Q: The target is an HPt domain-containing protein from a Candidatus Rokubacteria bacterium.

Target sequence: MLVSQCRCAQSSSAPRAHDPPQRPRCERVAAAPADQEPVDLAVAMHWLGGDRRLLLELVGIFMDDSPKRLVSLRAAMSTSDIVQVEQLAHSLKGSAAILGAADLQSAARVLEDAAHDGHAEDGPRMVARIARELERAIAFFADPGWPTQLDGEAVP

Starting minibinder: SSPMERMLESILEILDQGIEDLVNIIFDLEEEIRESESRGGHVIIKREILRILQNILLFLLRLFLIVKKIYRAVKNA

Structure prediction before any mutation:
Amino acid sequence: MLVSQCRCAQSSSAPRAHDPPQRPRCERVAAAPADQEPVDLAVAMHWLGGDRRLLLELVGIFMDDSPKRLVSLRAAMSTSDIVQVEQLAHSLKGSAAILGAADLQSAARVLEDAAHDGHAEDGPRMVARIARELERAIAFFADPGWPTQLDGEAVP
Amino acid sequence: SSPMERMLESILEILDQGIEDLVNIIFDLEEEIRESESRGGHVIIKREILRILQNILLFLLRLFLIVKKIYRAVKNA
Repeated sequence: MLVSQCRCAQSSSAPRAHDPPQRPRCERVAAAPADQEPVDLAVAMHWLGGDRRLLLELVGIFMDDSPKRLVSLRAAMSTSDIVQVEQLAHSLKGSAAILGAADLQSAARVLEDAAHDGHAEDGPRMVARIARELERAIAFFADPGWPTQLDGEAVP
Repeated sequence: SSPMERMLESILEILDQGIEDLVNIIFDLEEEIRESESRGGHVIIKREILRILQNILLFLLRLFLIVKKIYRAVKNA
């Protein structure tokens, strides 16, 4: 998966002035999360067929709705509503994939799998990871400069 | 909330669920295509299905935005 694995070994374009991101990480490692951007806009644009307006509108919805989804997720966890936890994690996983938020997607997938298997003993820790990754994605999109990164379809 | 608000909420929930399910289906199909290519398997039909699903996803996302805008207008009235 380019979102989780690699778009990978991305020498295909002739990059010149800047180091491209290093070779794709094909493993989903417990990497140091602070050294990578929370959002990969090239991935998001791939999902959206290059439609910039669609991306901007979806980001607006994400910014409005994601805090409410986190509140709902915490509530479902606190009442041990594992079916609802699985459904909310599934939805966050898909939304994160569209927006290129690979770390949030990974955090959501881990919780979804645990809830599916009926093993939510570590659920509060997994929800905390989702909250941290969601906060990172929100901060990325809250920066008024983020749309300028779309102009070249390359990381500035 | 009004009956119209509840109906729009239901429609948005259905669209949101369908969009997220379709994203995950597309993601799984992309992985399946990658695995098939590594084994020399058949991918032409899977790639055509992928393209159709991606277009459906774009349609659903645009529909979701329209319904969301209507819902916000109703809720703020």

All structures and binding outcomes here are predicted from models of the complex, not measured.

The first design is L58N, at a binder leucine that rests against the target's L48. How does it fare?

A: It comes out behind the starting design in the prediction. The asparagine only grazes target W47, L48 and G49, the binder shifts, and its L65 loses touch with target I61. A polar amide probably suits this greasy patch poorly. The start remains the reference.

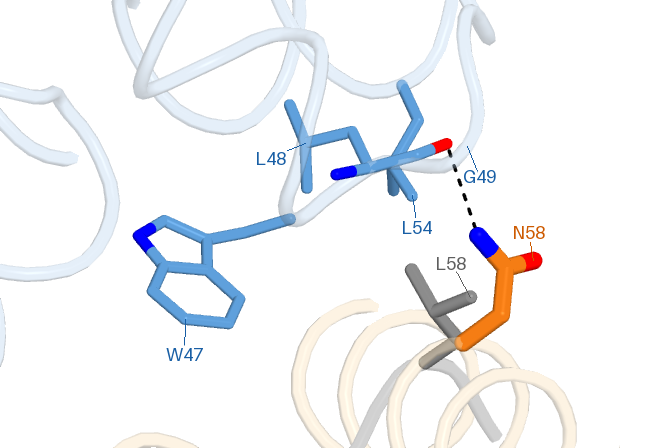
L58N beside target W47, L48, G49 and L54, with the old side chain gray, the new one orange and target residues blue. Only one of the repeated predictions is pictured each time, with dashes for its possible hydrogen bonds; the text goes by what most predictions agree on, which may be fewer bonds.

Q: Binder L61 touches the target's L58. What does L61P do?

A: The calculation disfavors it. Proline contacts target L48, L54 and L58, but binder K69 loses its salt bridge to target E57. Lacking a backbone NH, proline may unsettle the binder's second helix.

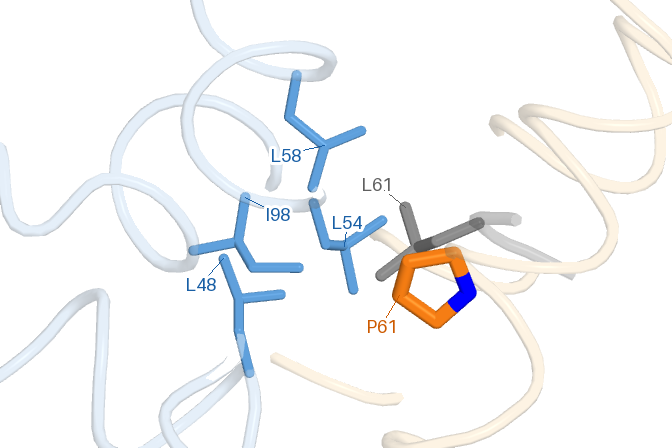
L61P among target L48, L54, L58 and I98.

Q: What about K69R, at the binder lysine paired with target E57?

A: The prediction is about level with the reference, so lysine stays. Arginine forms the same salt bridge, suggesting that either positive side chain serves.

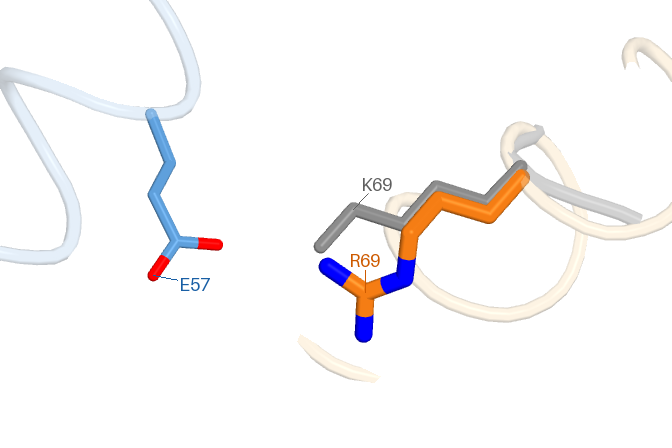
K69R with target E57, the old binder overlaid on the new pose.

Q: Binder L57 leans on target W47. How does L57Y compare?

A: This design is expected to be a weaker binder. Tyrosine still meets W47, but the binder repositions, perhaps to accommodate the larger ring.

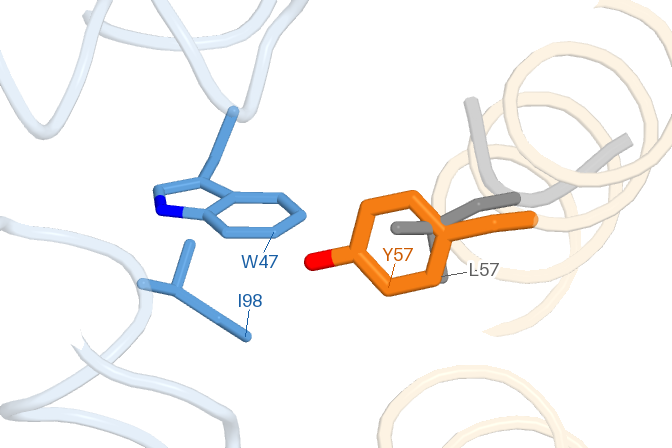
L57Y near target W47 and I98, the old binder superimposed on the new pose.

Q: Binder K68 touches target I61 and forms a salt bridge with target D65. What comes of K68N?

A: The calculation barely separates it from the reference. Asparagine keeps the I61 contact, and as the binder shifts, its R72 picks up a bridge to D65, which may offset the lost one.

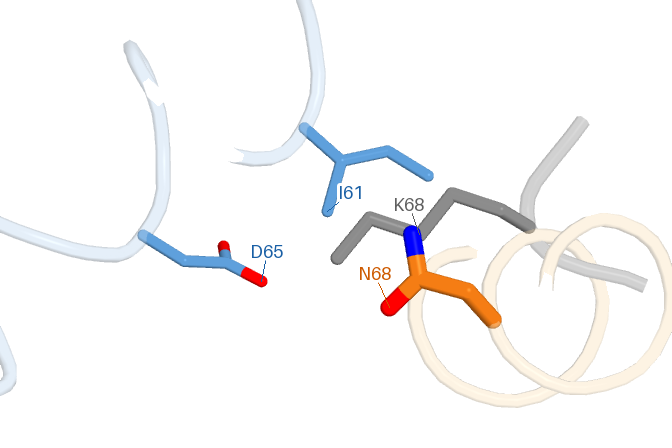
K68N with target I61 and D65.

Q: And L65F, where the binder's leucine lies across target E57, L58 and I61?

A: It is inferior by the score. Of those partners, phenylalanine retains only I61. The ring may be too bulky to settle where leucine sits.

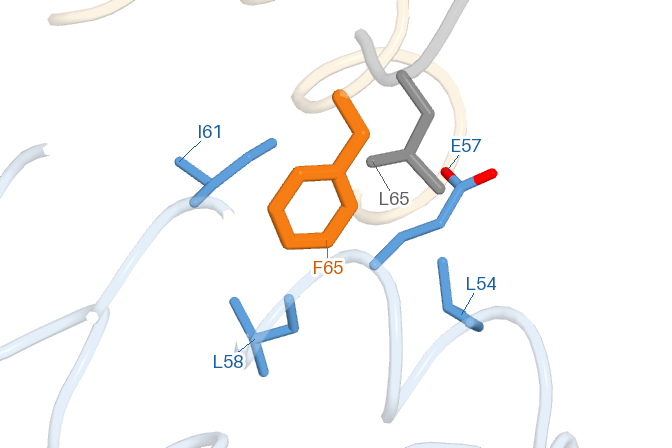
L65F facing target L54, E57, L58 and I61.

Q: L61W returns to the binder leucine against target L58. What happens?

A: It falls far behind in the prediction. The model cannot place the binder reliably, so there are no new contacts to interpret. Tryptophan is plausibly too large for the site.

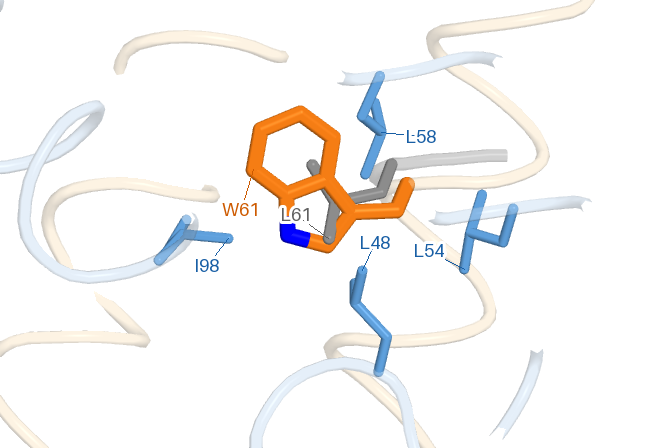
L61W with target L48, L54, L58 and I98.

Q: In the binder's first helix, E20 sits against target S91 and G94. How does E20N do?

A: The calculation strongly favors it, and it becomes the reference. Asparagine keeps both contacts and adds a hydrogen bond to S91. A shorter, neutral side chain probably fits this close approach to the target helix without the cost of partly burying a charge.

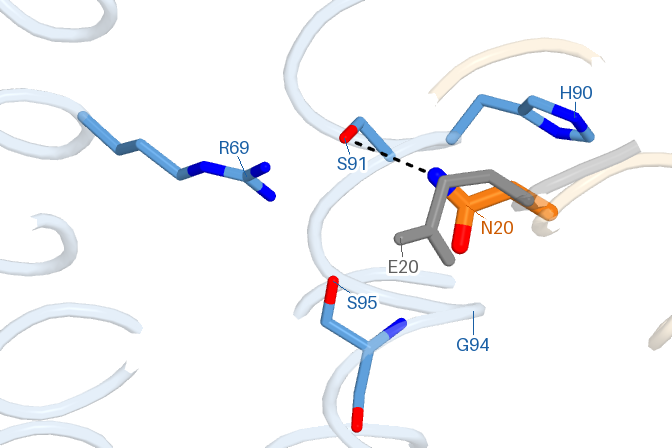
E20N near target R69, H90, S91, G94 and S95.

Q: Binder F27 contacts target W47. What is the effect of F27E?

A: It comes out ahead in the prediction and joins E20N in the reference. Glutamate still lies against W47 and also hydrogen-bonds to target Q105. The position seems to border two kinds of surface, with the side chain's carbons suiting the ring and its tip a polar partner.

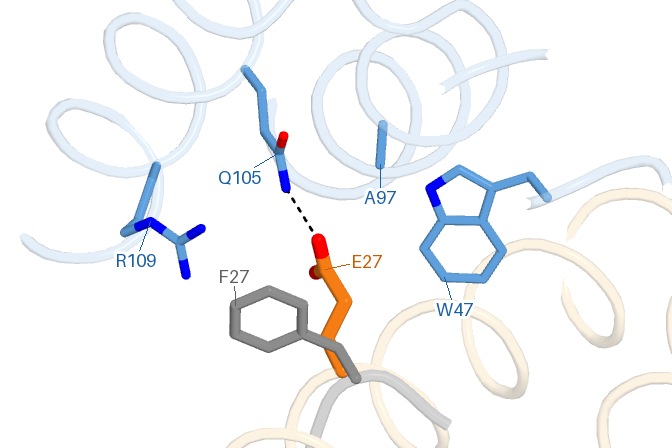
F27E with target W47, A97, Q105 and R109.

Q: In this reference, binder L65 touches target L54, E57, L58 and I61. What about L65V?

A: The design is expected to be a stronger binder, so the mutation is carried forward. Valine touches only target E57 and L58, and the contacts alone do not explain the gain. A compact side chain may let the helices sit together more comfortably.

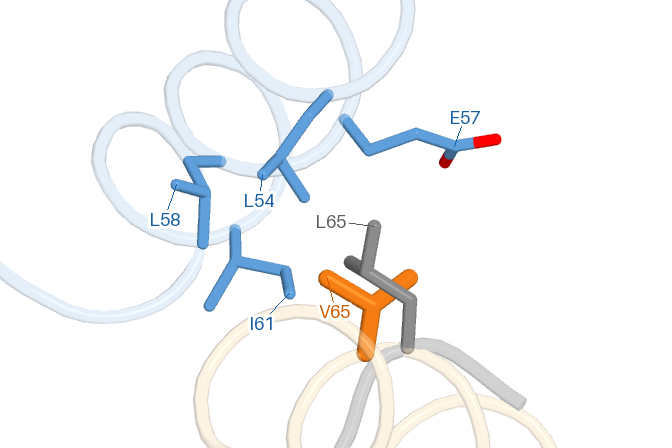
L65V opposite target L54, E57, L58 and I61.

Q: E30L replaces a binder glutamate that hydrogen-bonds to target H46. Does it matter?

A: Hardly at all in the prediction, and the reference stands. Leucine finds no lasting partner, while binder N20 trades its contact with target H90 for packing and a hydrogen bond at target S91. The H46 bond may be dispensable, or its loss compensated.

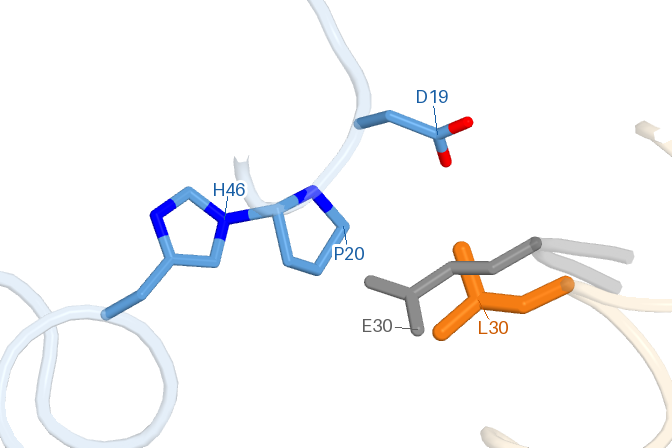
E30L with target D19, P20 and H46.

Q: Binder R72 lies against target D64 and forms salt bridges with it and target D65. How does R72Q fare?

A: It roughly ties with the reference by the score. Glutamine merely brushes D64, so those bridges appear to add little, perhaps because water competes for the charges.

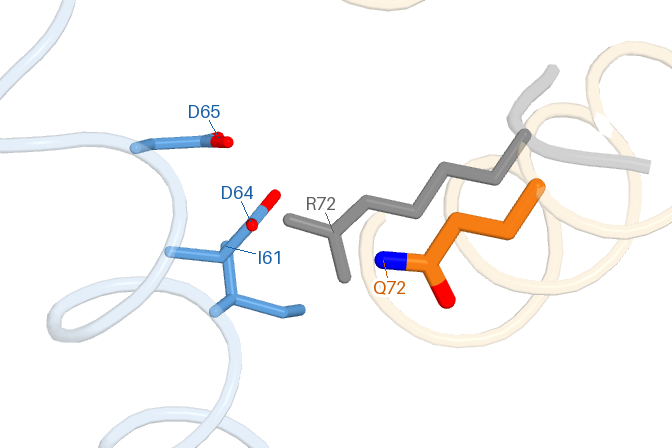
R72Q near target I61, D64 and D65.

Q: And D21L, at the binder aspartate hydrogen-bonded to target H90?

A: The calculation has no real preference. Leucine loses the bond and only skims H90, suggesting that this interaction is not essential.

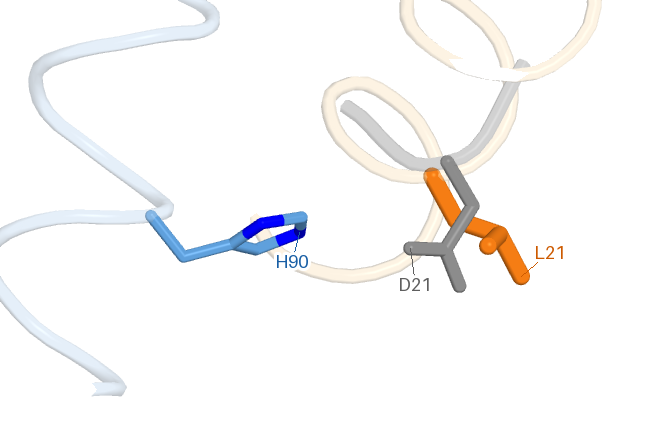
D21L beside target H90.

Q: Binder Q17 makes only glancing contact with target H90. What does Q17S change?

A: The predicted outcome is essentially unchanged. Serine's contact with H90 is just as marginal, so the position probably contributes little.

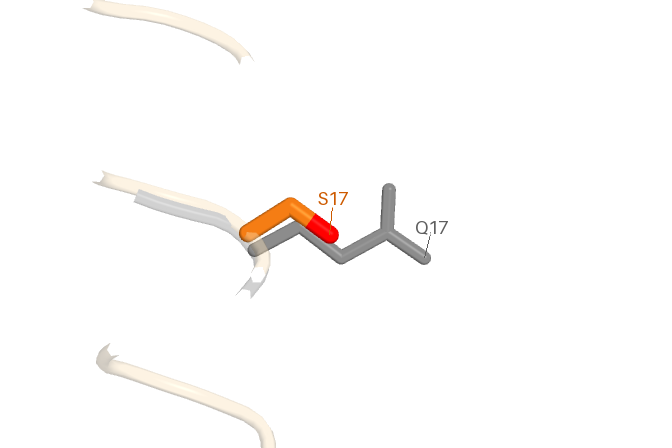
Q17S, with no target residue near enough to be drawn.

Q: Binder V65 rests on target E57 and L58. How does V65W compare?

A: It is disfavored by the calculation. Tryptophan touches and hydrogen-bonds to target E57 but leaves target L58. Binder K69 also loses its bridge to E57, and binder E30 its bond to target H46. As with phenylalanine here, bulk is the likely problem.

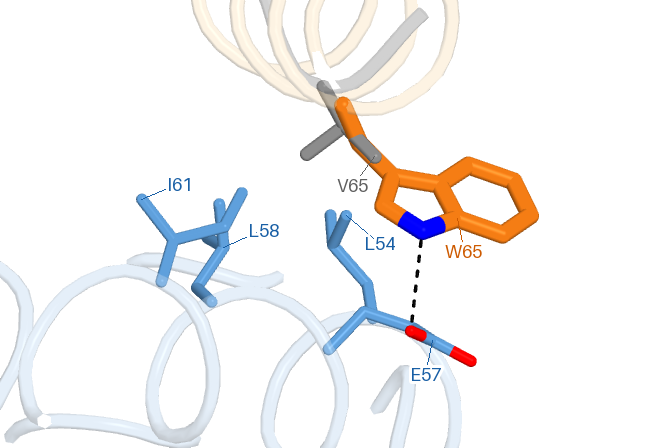
V65W with target L54, E57, L58 and I61.

Q: Binder L61 now nestles among target L54, L58 and I98. What does L61Y do?

A: It is expected to be a much weaker binder. Tyrosine keeps those neighbors and adds target W47 and L48, but binder V23 loses target I98. Despite touching more, the ring probably crowds this hydrophobic site and brings a hydroxyl into it.

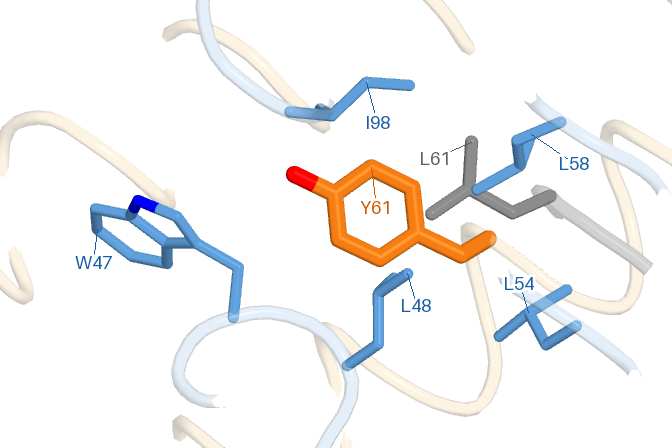
L61Y among target W47, L48, L54, L58 and I98.

Q: What about I26V, where the binder's isoleucine meets target W47?

A: It comes out about even in the prediction, so isoleucine stays. Valine still reaches W47, and binder N20 gains contact with target S91. Either branched side chain seems adequate.

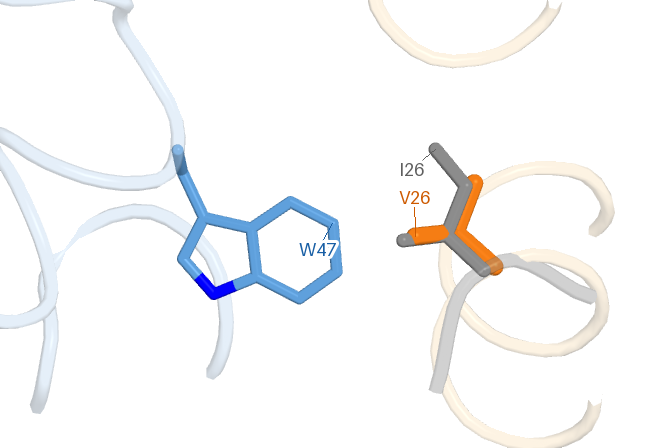
I26V against target W47.

Q: Which design is best overall?

A: The one carrying E20N+F27E+L65V, which is far superior to the start by the score and has a confidently modeled interface.

Its sequence: SSPMERMLESILEILDQGINDLVNIIEDLEEEIRESESRGGHVIIKREILRILQNILLFLLRLFVIVKKIYRAVKNA

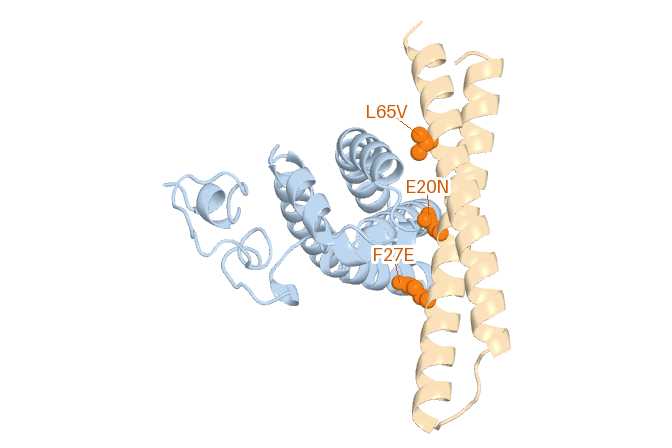
The whole final complex, with the target pale blue, the binder pale orange and the side chains of E20N+F27E+L65V as orange spheres.

Q: What does this target want from a binder?

A: The predictions favor a hydrophobic core of modestly sized side chains. Binder leucines 57, 58 and 61 cover target W47, L48, L54, L58 and I98, and at binder position 65 valine is preferred to leucine. Binder V23, I26 and F64 add further nonpolar contact, though V23 and F64 are never varied.

On the binder's first helix, the calculation prefers a short, neutral asparagine at 20, against target H90 and G94, and a glutamate at 27 that reaches target Q105. The polar contacts of binder D21, E30, K68 and R72 can each be given up with little predicted effect, and binder position 69 accepts lysine or arginine.

The predictions argue against aromatic rings at binder positions 57, 65 and especially 61, as well as proline at 61 and a polar asparagine at 58.